The target is a TrkA C-terminal domain-containing protein from Actinomycetes: MGERVAHRVTGRMLDFIEFEDDYAMVKTRAPAEAVGMPLDQSRLRSKYGVTVVGVKRPGEGFSYATADTVINRGDVVILAGRTSEVERVADLT

The starting binder is a nanobody, numbered sequentially along its chain: QVQLQESGGGLVQPGGSLRLSCAASGFTSNILLMRWYRQAPGEEREFVAFIDIATQFTNYADSVKGRFTISRDNGKNTLYLQMNSLKPEDTAVYFCVAWDLSLRSSWGQGTQVTVSS

The site is a hydrophobic strand surface formed by the target's Ile17, Phe19, Met25, Val53 and Ile78. Around it lie Asp15, Tyr23 and Lys27, an acidic loop bearing Glu20 and Asp21, and a loop bearing Phe62, Ser63 and Tyr64. All structures and outcomes here come from computation, not experiment. Each design mutates the incumbent, the best binder so far, and is compared with it.

Carrying phenylalanine in place of Ile53 and tryptophan in place of Ser105, the binder is probably far weaker than the incumbent. Ile53, in CDR2, only grazes the target's Tyr64, and Ser105, in CDR3, has no lasting contact. The variant cannot be placed reliably. Added bulk may be responsible, but the original contacts do not explain the loss.

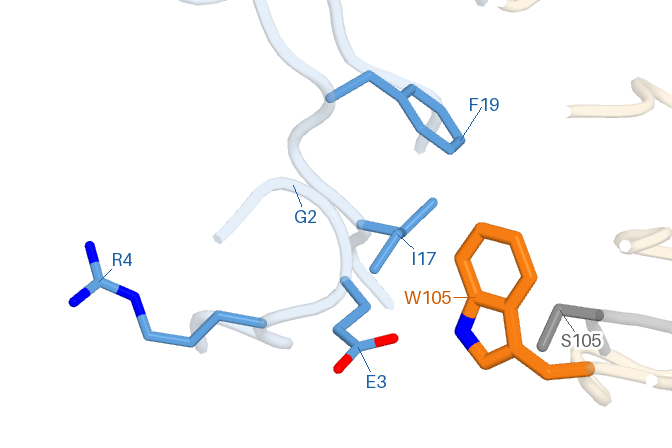
Tryptophan in place of Ser105 near target Arg4, Ile17 and Phe19, with the old side chain gray, the new one orange and target residues blue. In every panel, a dashed line is a polar contact in that particular model; the text goes by what most predictions agree on, which may be fewer bonds.

The binder bearing serine in place of Phe57 is predicted to engage the target about as tightly as the incumbent. The CDR2 ring rests against target Tyr23, whereas serine makes no persistent contact. That packing appears dispensable.

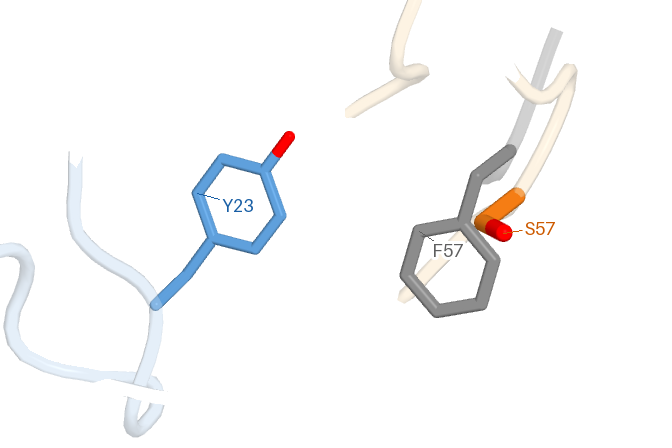
Serine in place of Phe57, with target Tyr23.

Lysine in place of Leu103 probably makes a much worse binder. This CDR3 leucine lies among the target's Ile17, Met25 and Ile78, also touching Asp15 and Lys27. With lysine, no dependable binding arrangement emerges. The likely cost is burying a charge on a hydrophobic surface, close to another lysine.

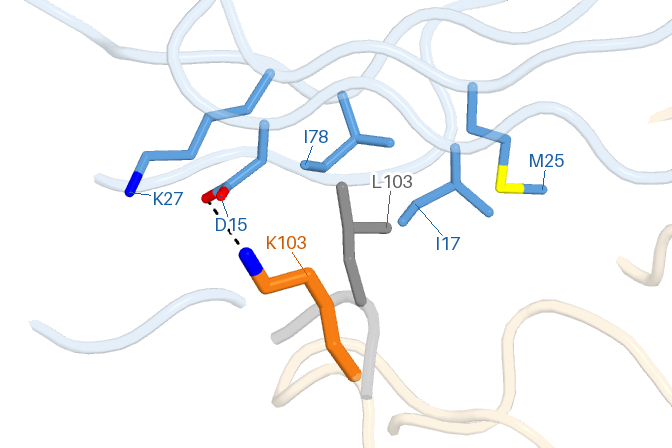
Lysine in place of Leu103, with target Asp15, Ile17, Met25, Lys27 and Ile78.

All told, the design with lysine in place of Ser29 and leucine in place of Phe57 is predicted to bind much as the incumbent does. Position 29, in CDR1, hydrogen-bonds to target Tyr64 through the backbone, an interaction that survives the new side chain. Leucine takes over the packing against target Tyr23.

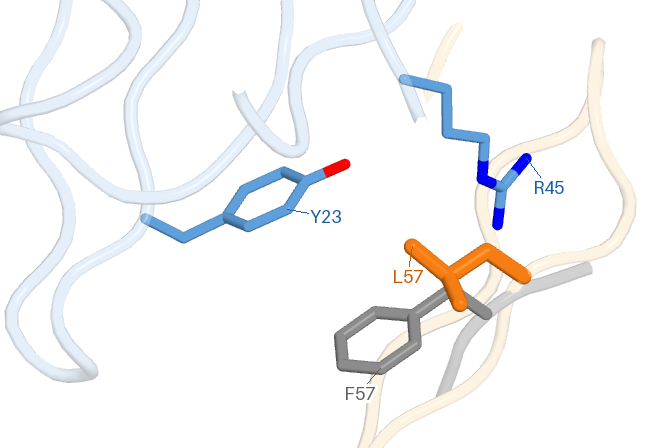
Leucine in place of Phe57, with target Tyr23 and Arg45.

Asparagine in place of Ser29, with valine in place of Ala54, is expected to strengthen the complex. Asn29 preserves the backbone hydrogen bond. In CDR2, valine keeps alanine's contact with target Val53 and also reaches Tyr64, while the binder's Arg35 gains a salt bridge to target Glu20. Fuller hydrophobic packing is a plausible cause, though neither mutation is tested alone. This design becomes the incumbent.

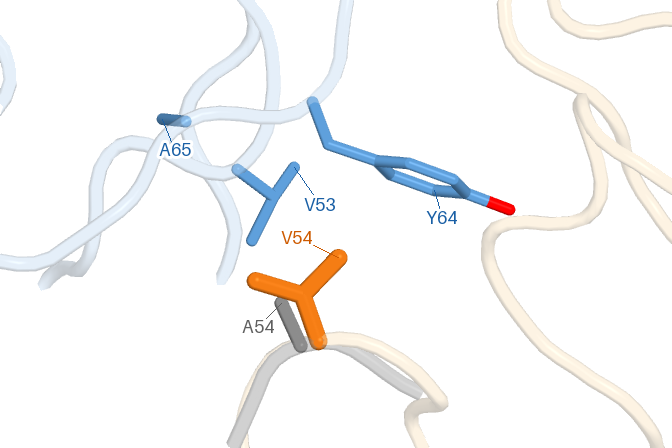
Valine in place of Ala54, with target Val53, Tyr64 and Ala65.

Carrying arginine in place of Asp52 and tyrosine in place of Leu101, the binder is probably far weaker. In the incumbent, Asp52 of CDR2 hydrogen-bonds to target Tyr23, and Leu101 of CDR3 lies against target Phe62 and Ser63. The variant's position is uncertain. Arginine cannot accept that hydrogen bond, and tyrosine brings a hydroxyl to a largely nonpolar contact, so either could be responsible.

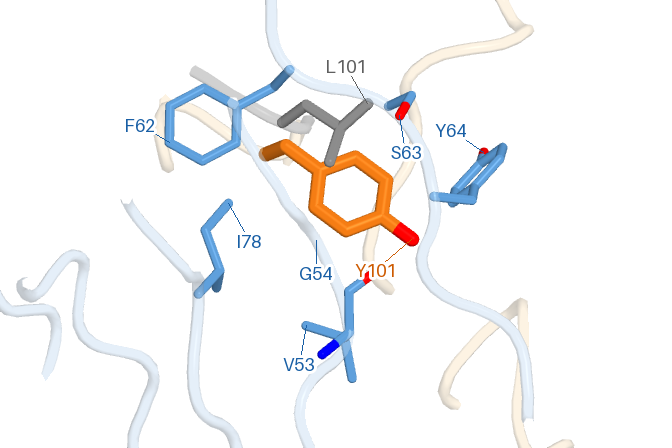
Tyrosine in place of Leu101, laid onto the earlier design's pose, with target Val53, Phe62, Tyr64 and Ile78.

The binder bearing aspartate in place of both Asn59 and Ser102 is predicted to hold the target about as tightly as the incumbent. Position 59 loses a faint contact with target Asp21, while position 102 goes from brushing target Lys27 to forming a backbone hydrogen bond with it. The binder's Leu101 gains target Tyr64, but its Arg35 loses Glu20 and its Leu103 loses Asp15. These changes may cancel.

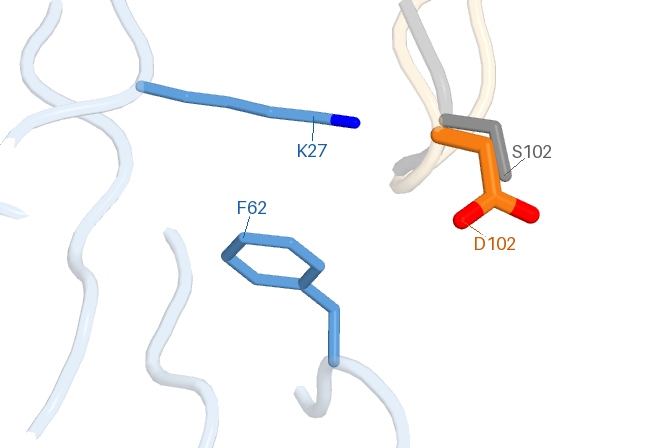
Aspartate in place of Ser102, with target Lys27 and Phe62.

Glycine in place of Val54, with glutamine in place of Leu103, probably gives a much poorer binder. No reliable complex is modelled. Glycine removes the side chain that meets target Val53 and Tyr64, and glutamine offers a polar amide to target Ile17, Met25 and Ile78. Both changes plausibly sacrifice hydrophobic packing.

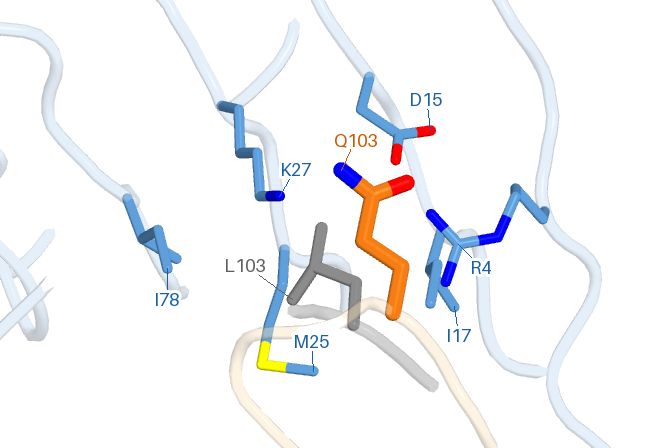
Glutamine in place of Leu103, laid onto the earlier design's pose, with target Ile17, Met25, Lys27 and Ile78.

On balance, the design with phenylalanine in place of Leu103 is predicted to bind more strongly. The ring retains leucine's partners and extends to the target's Arg4, Phe16 and Val26. The binder's Leu101 gains a backbone hydrogen bond to target Lys27, although its Trp99 loses target Met25. A broad, nonpolar ring seems to fill this surface better, and here the gain belongs to a single mutation. Phe103 joins the incumbent.

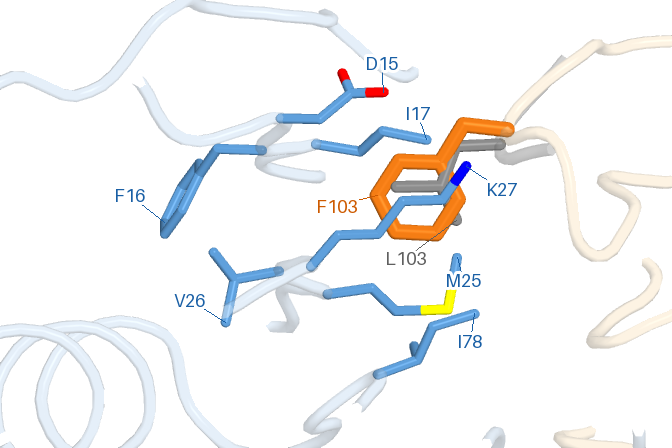
Phenylalanine in place of Leu103, with target Phe16, Ile17, Met25, Val26, Lys27 and Ile78.

Glutamate in place of Leu32, with tyrosine in place of Asp52, is expected to weaken the complex greatly. Leu32, in CDR1, sits against target Met25, Val53, Tyr64 and Ile78, an unfavorable setting for a carboxylate. Tyrosine replaces the small hydrogen-bond partner of target Tyr23 with a bulky ring. The variant has no trustworthy placement, and the two effects cannot be separated.

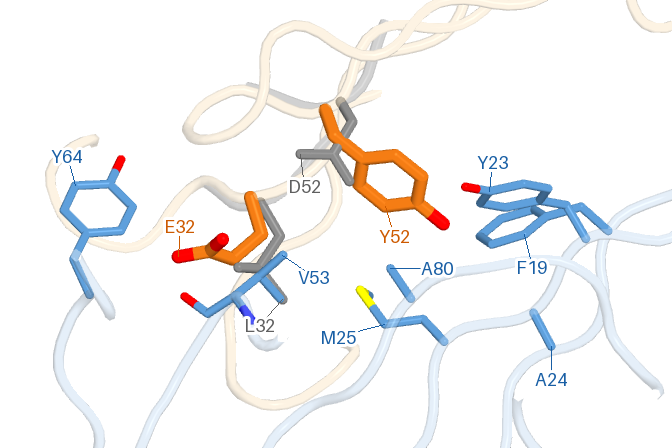
Glutamate in place of Leu32 and tyrosine in place of Asp52, with target Tyr23, Met25, Val53 and Tyr64.

Carrying methionine in place of Leu33 and leucine in place of Val54, the binder is probably weaker than the incumbent. Position 33 still meets target Phe19 and Met25, and position 54 still meets Val53 and Tyr64, but the binder's Trp99 loses target Ile17. The contacts explain little, though the longer side chains may fit less snugly.

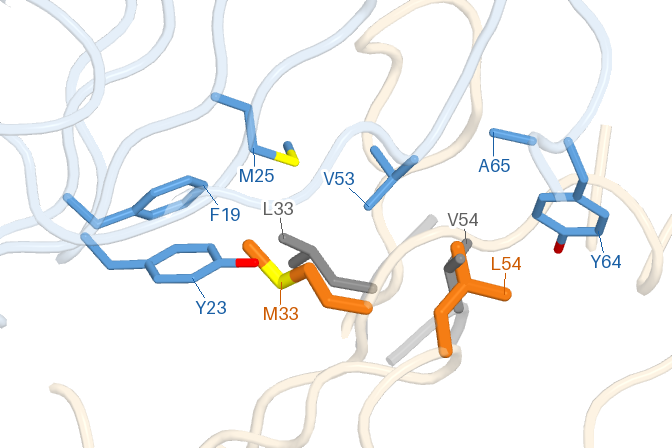
Methionine in place of Leu33 and leucine in place of Val54, with target Phe19, Met25, Val53 and Tyr64.

The binder bearing arginine in place of Phe50 and tyrosine in place of Phe103 is predicted to engage the target far less tightly. Phe50, in CDR2, lies against target Asp21 and Tyr23. Arginine might seem suited to the aspartate, yet the variant finds no convincing position. Losing that ring, or burying a hydroxyl at position 103, could account for the result.

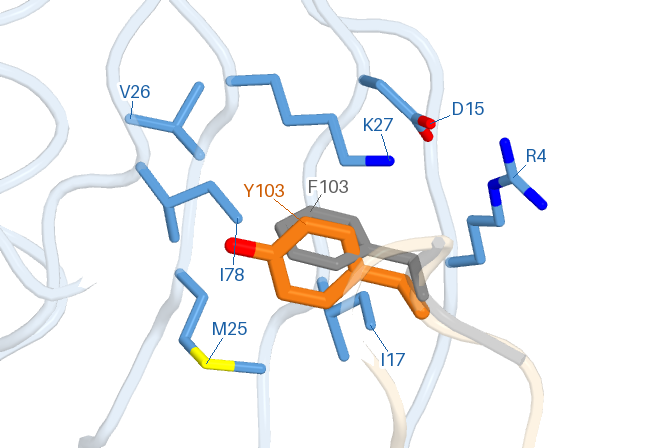
Tyrosine in place of Phe103, laid onto the earlier design's pose, with target Ile17, Met25, Val26 and Ile78.

Glycine in place of Leu32, with methionine in place of Leu101, probably makes a much worse binder. Methionine keeps leucine's contacts and spreads to target Val53, Gly54, Tyr64 and Ile78, but glycine gives up nearly all the packing at position 32. The binder's Asn59 gains hydrogen bonds to target Asp21, while its Asn29, Phe50 and Val54 lose target Tyr64, Asp21 and Val53, respectively. The new contacts apparently cannot repay the loss of a central hydrophobic side chain.

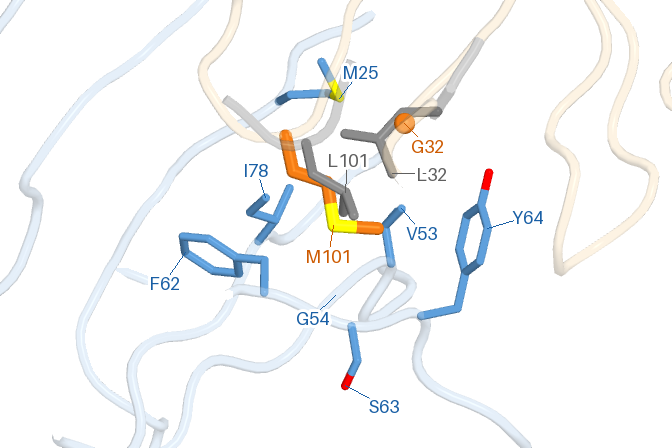
Methionine in place of Leu101 and glycine in place of Leu32, with target Met25, Val53, Phe62, Tyr64 and Ile78.

Taken together, proline in place of Leu101 and isoleucine in place of Phe103 give far weaker predicted binding. The complex cannot be modelled with confidence. Proline constrains CDR3 and lacks an amide hydrogen, which may disrupt the backbone bond to target Lys27. Isoleucine is hydrophobic but may cover the strands less well than the ring.

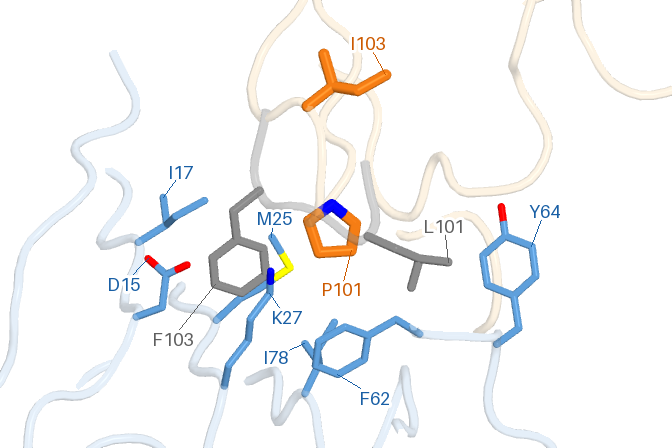
Isoleucine in place of Phe103 and proline in place of Leu101, laid onto the earlier design's pose, with target Ile17, Met25, Lys27 and Phe62.

Threonine in place of Asn30, with phenylalanine in place of Leu101, is expected to strengthen the complex. Position 30 only skims target Tyr64 before and after. Phe101 keeps the bond to target Lys27 and the packing against Phe62 and Ser63, and adds Tyr64 and Ile78, while the binder's Leu32 loses target Val53 and Tyr64. Aromatic packing is the likelier cause, although it is not isolated. Both mutations enter the incumbent.

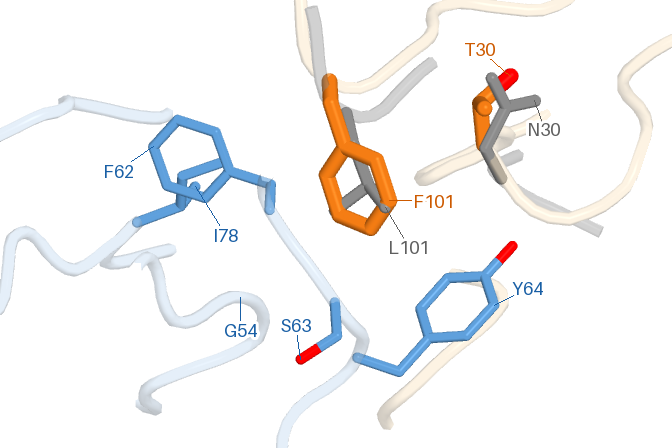
Phenylalanine in place of Leu101 and threonine in place of Asn30, with target Phe62, Ser63, Tyr64 and Ile78.

Carrying tyrosine in place of Phe50 and proline in place of Ser102, the binder is probably far weaker. Its placement becomes unreliable. The added hydroxyl may crowd target Asp21 and Tyr23. Ser102 only brushes target Arg4, Asp15 and Lys27, but proline there could distort the backbone between the binder's Phe101 and Phe103.

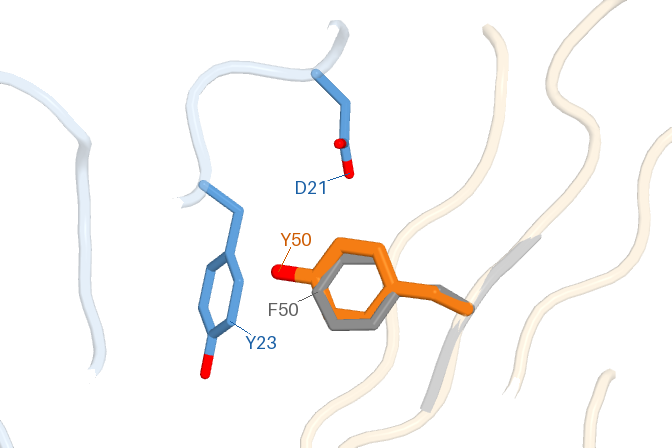
Tyrosine in place of Phe50, laid onto the earlier design's pose, with target Asp21 and Tyr23.

The binder bearing glutamate in place of Ser102 is predicted to bind about as tightly as the incumbent. Serine's glancing contacts give way to a salt bridge with target Lys27, and the binder's Trp99 picks up target Glu3. An exposed ion pair may gain little over contact with water, so the incumbent stays.

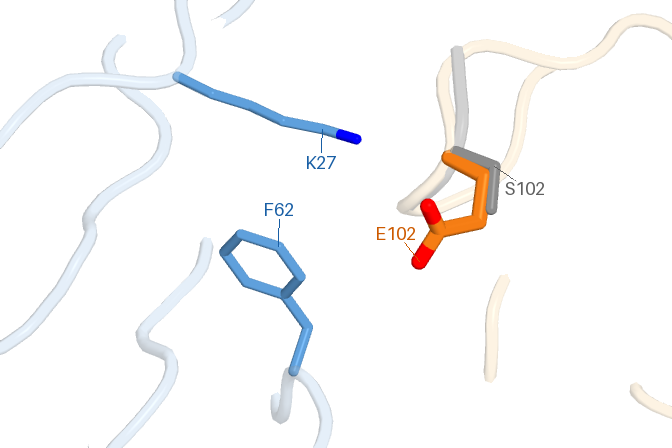
Glutamate in place of Ser102, with target Lys27 and Phe62.

The best design carries Asn29, Thr30, Val54, Phe101 and Phe103, and is predicted to bind far more strongly than the starting nanobody: QVQLQESGGGLVQPGGSLRLSCAASGFTNTILLMRWYRQAPGEEREFVAFIDIVTQFTNYADSVKGRFTISRDNGKNTLYLQMNSLKPEDTAVYFCVAWDFSFRSSWGQGTQVTVSS

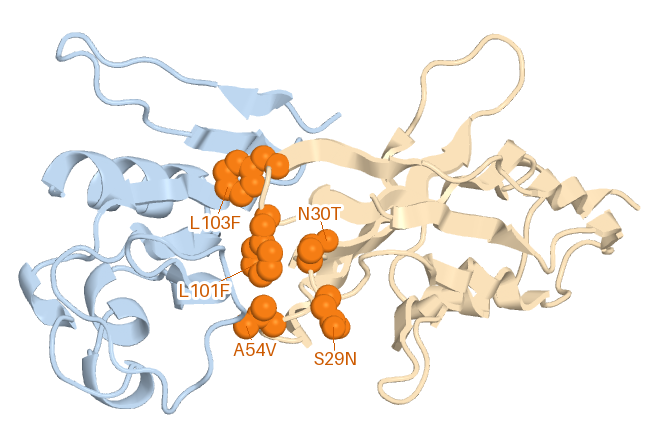
The whole final complex, with the target pale blue, the binder pale orange and side chains that differ from the start as orange spheres.

For this target, the predictions favor well-fitted hydrophobic packing. The clearest preference is phenylalanine at binder position 103, over target Ile17, Met25 and Ile78. Evidence from paired mutations supports phenylalanine at 101 against the target's Phe62 loop, valine at 54 against its Val53 and Tyr64, and leucine at 32 and 33 over its strands, which the binder's Trp99 also covers. Toward the target's Glu20, Asp21 and Tyr23, the favored binder retains Arg35 for salt bridges, Tyr37 and Asp52 for hydrogen bonds, and Phe47 and Phe50 for packing.

Binder positions 29, 57, 59 and 102 tolerate some variation, and an acid at 102 brings no predicted gain. The predictions argue against charge at 103 and, less certainly because the mutations come in pairs, against polar groups or glycine at the central hydrophobic positions, hydroxyls added to the rings at 50, 101 and 103, large residues at 52, and proline at 101 or 102.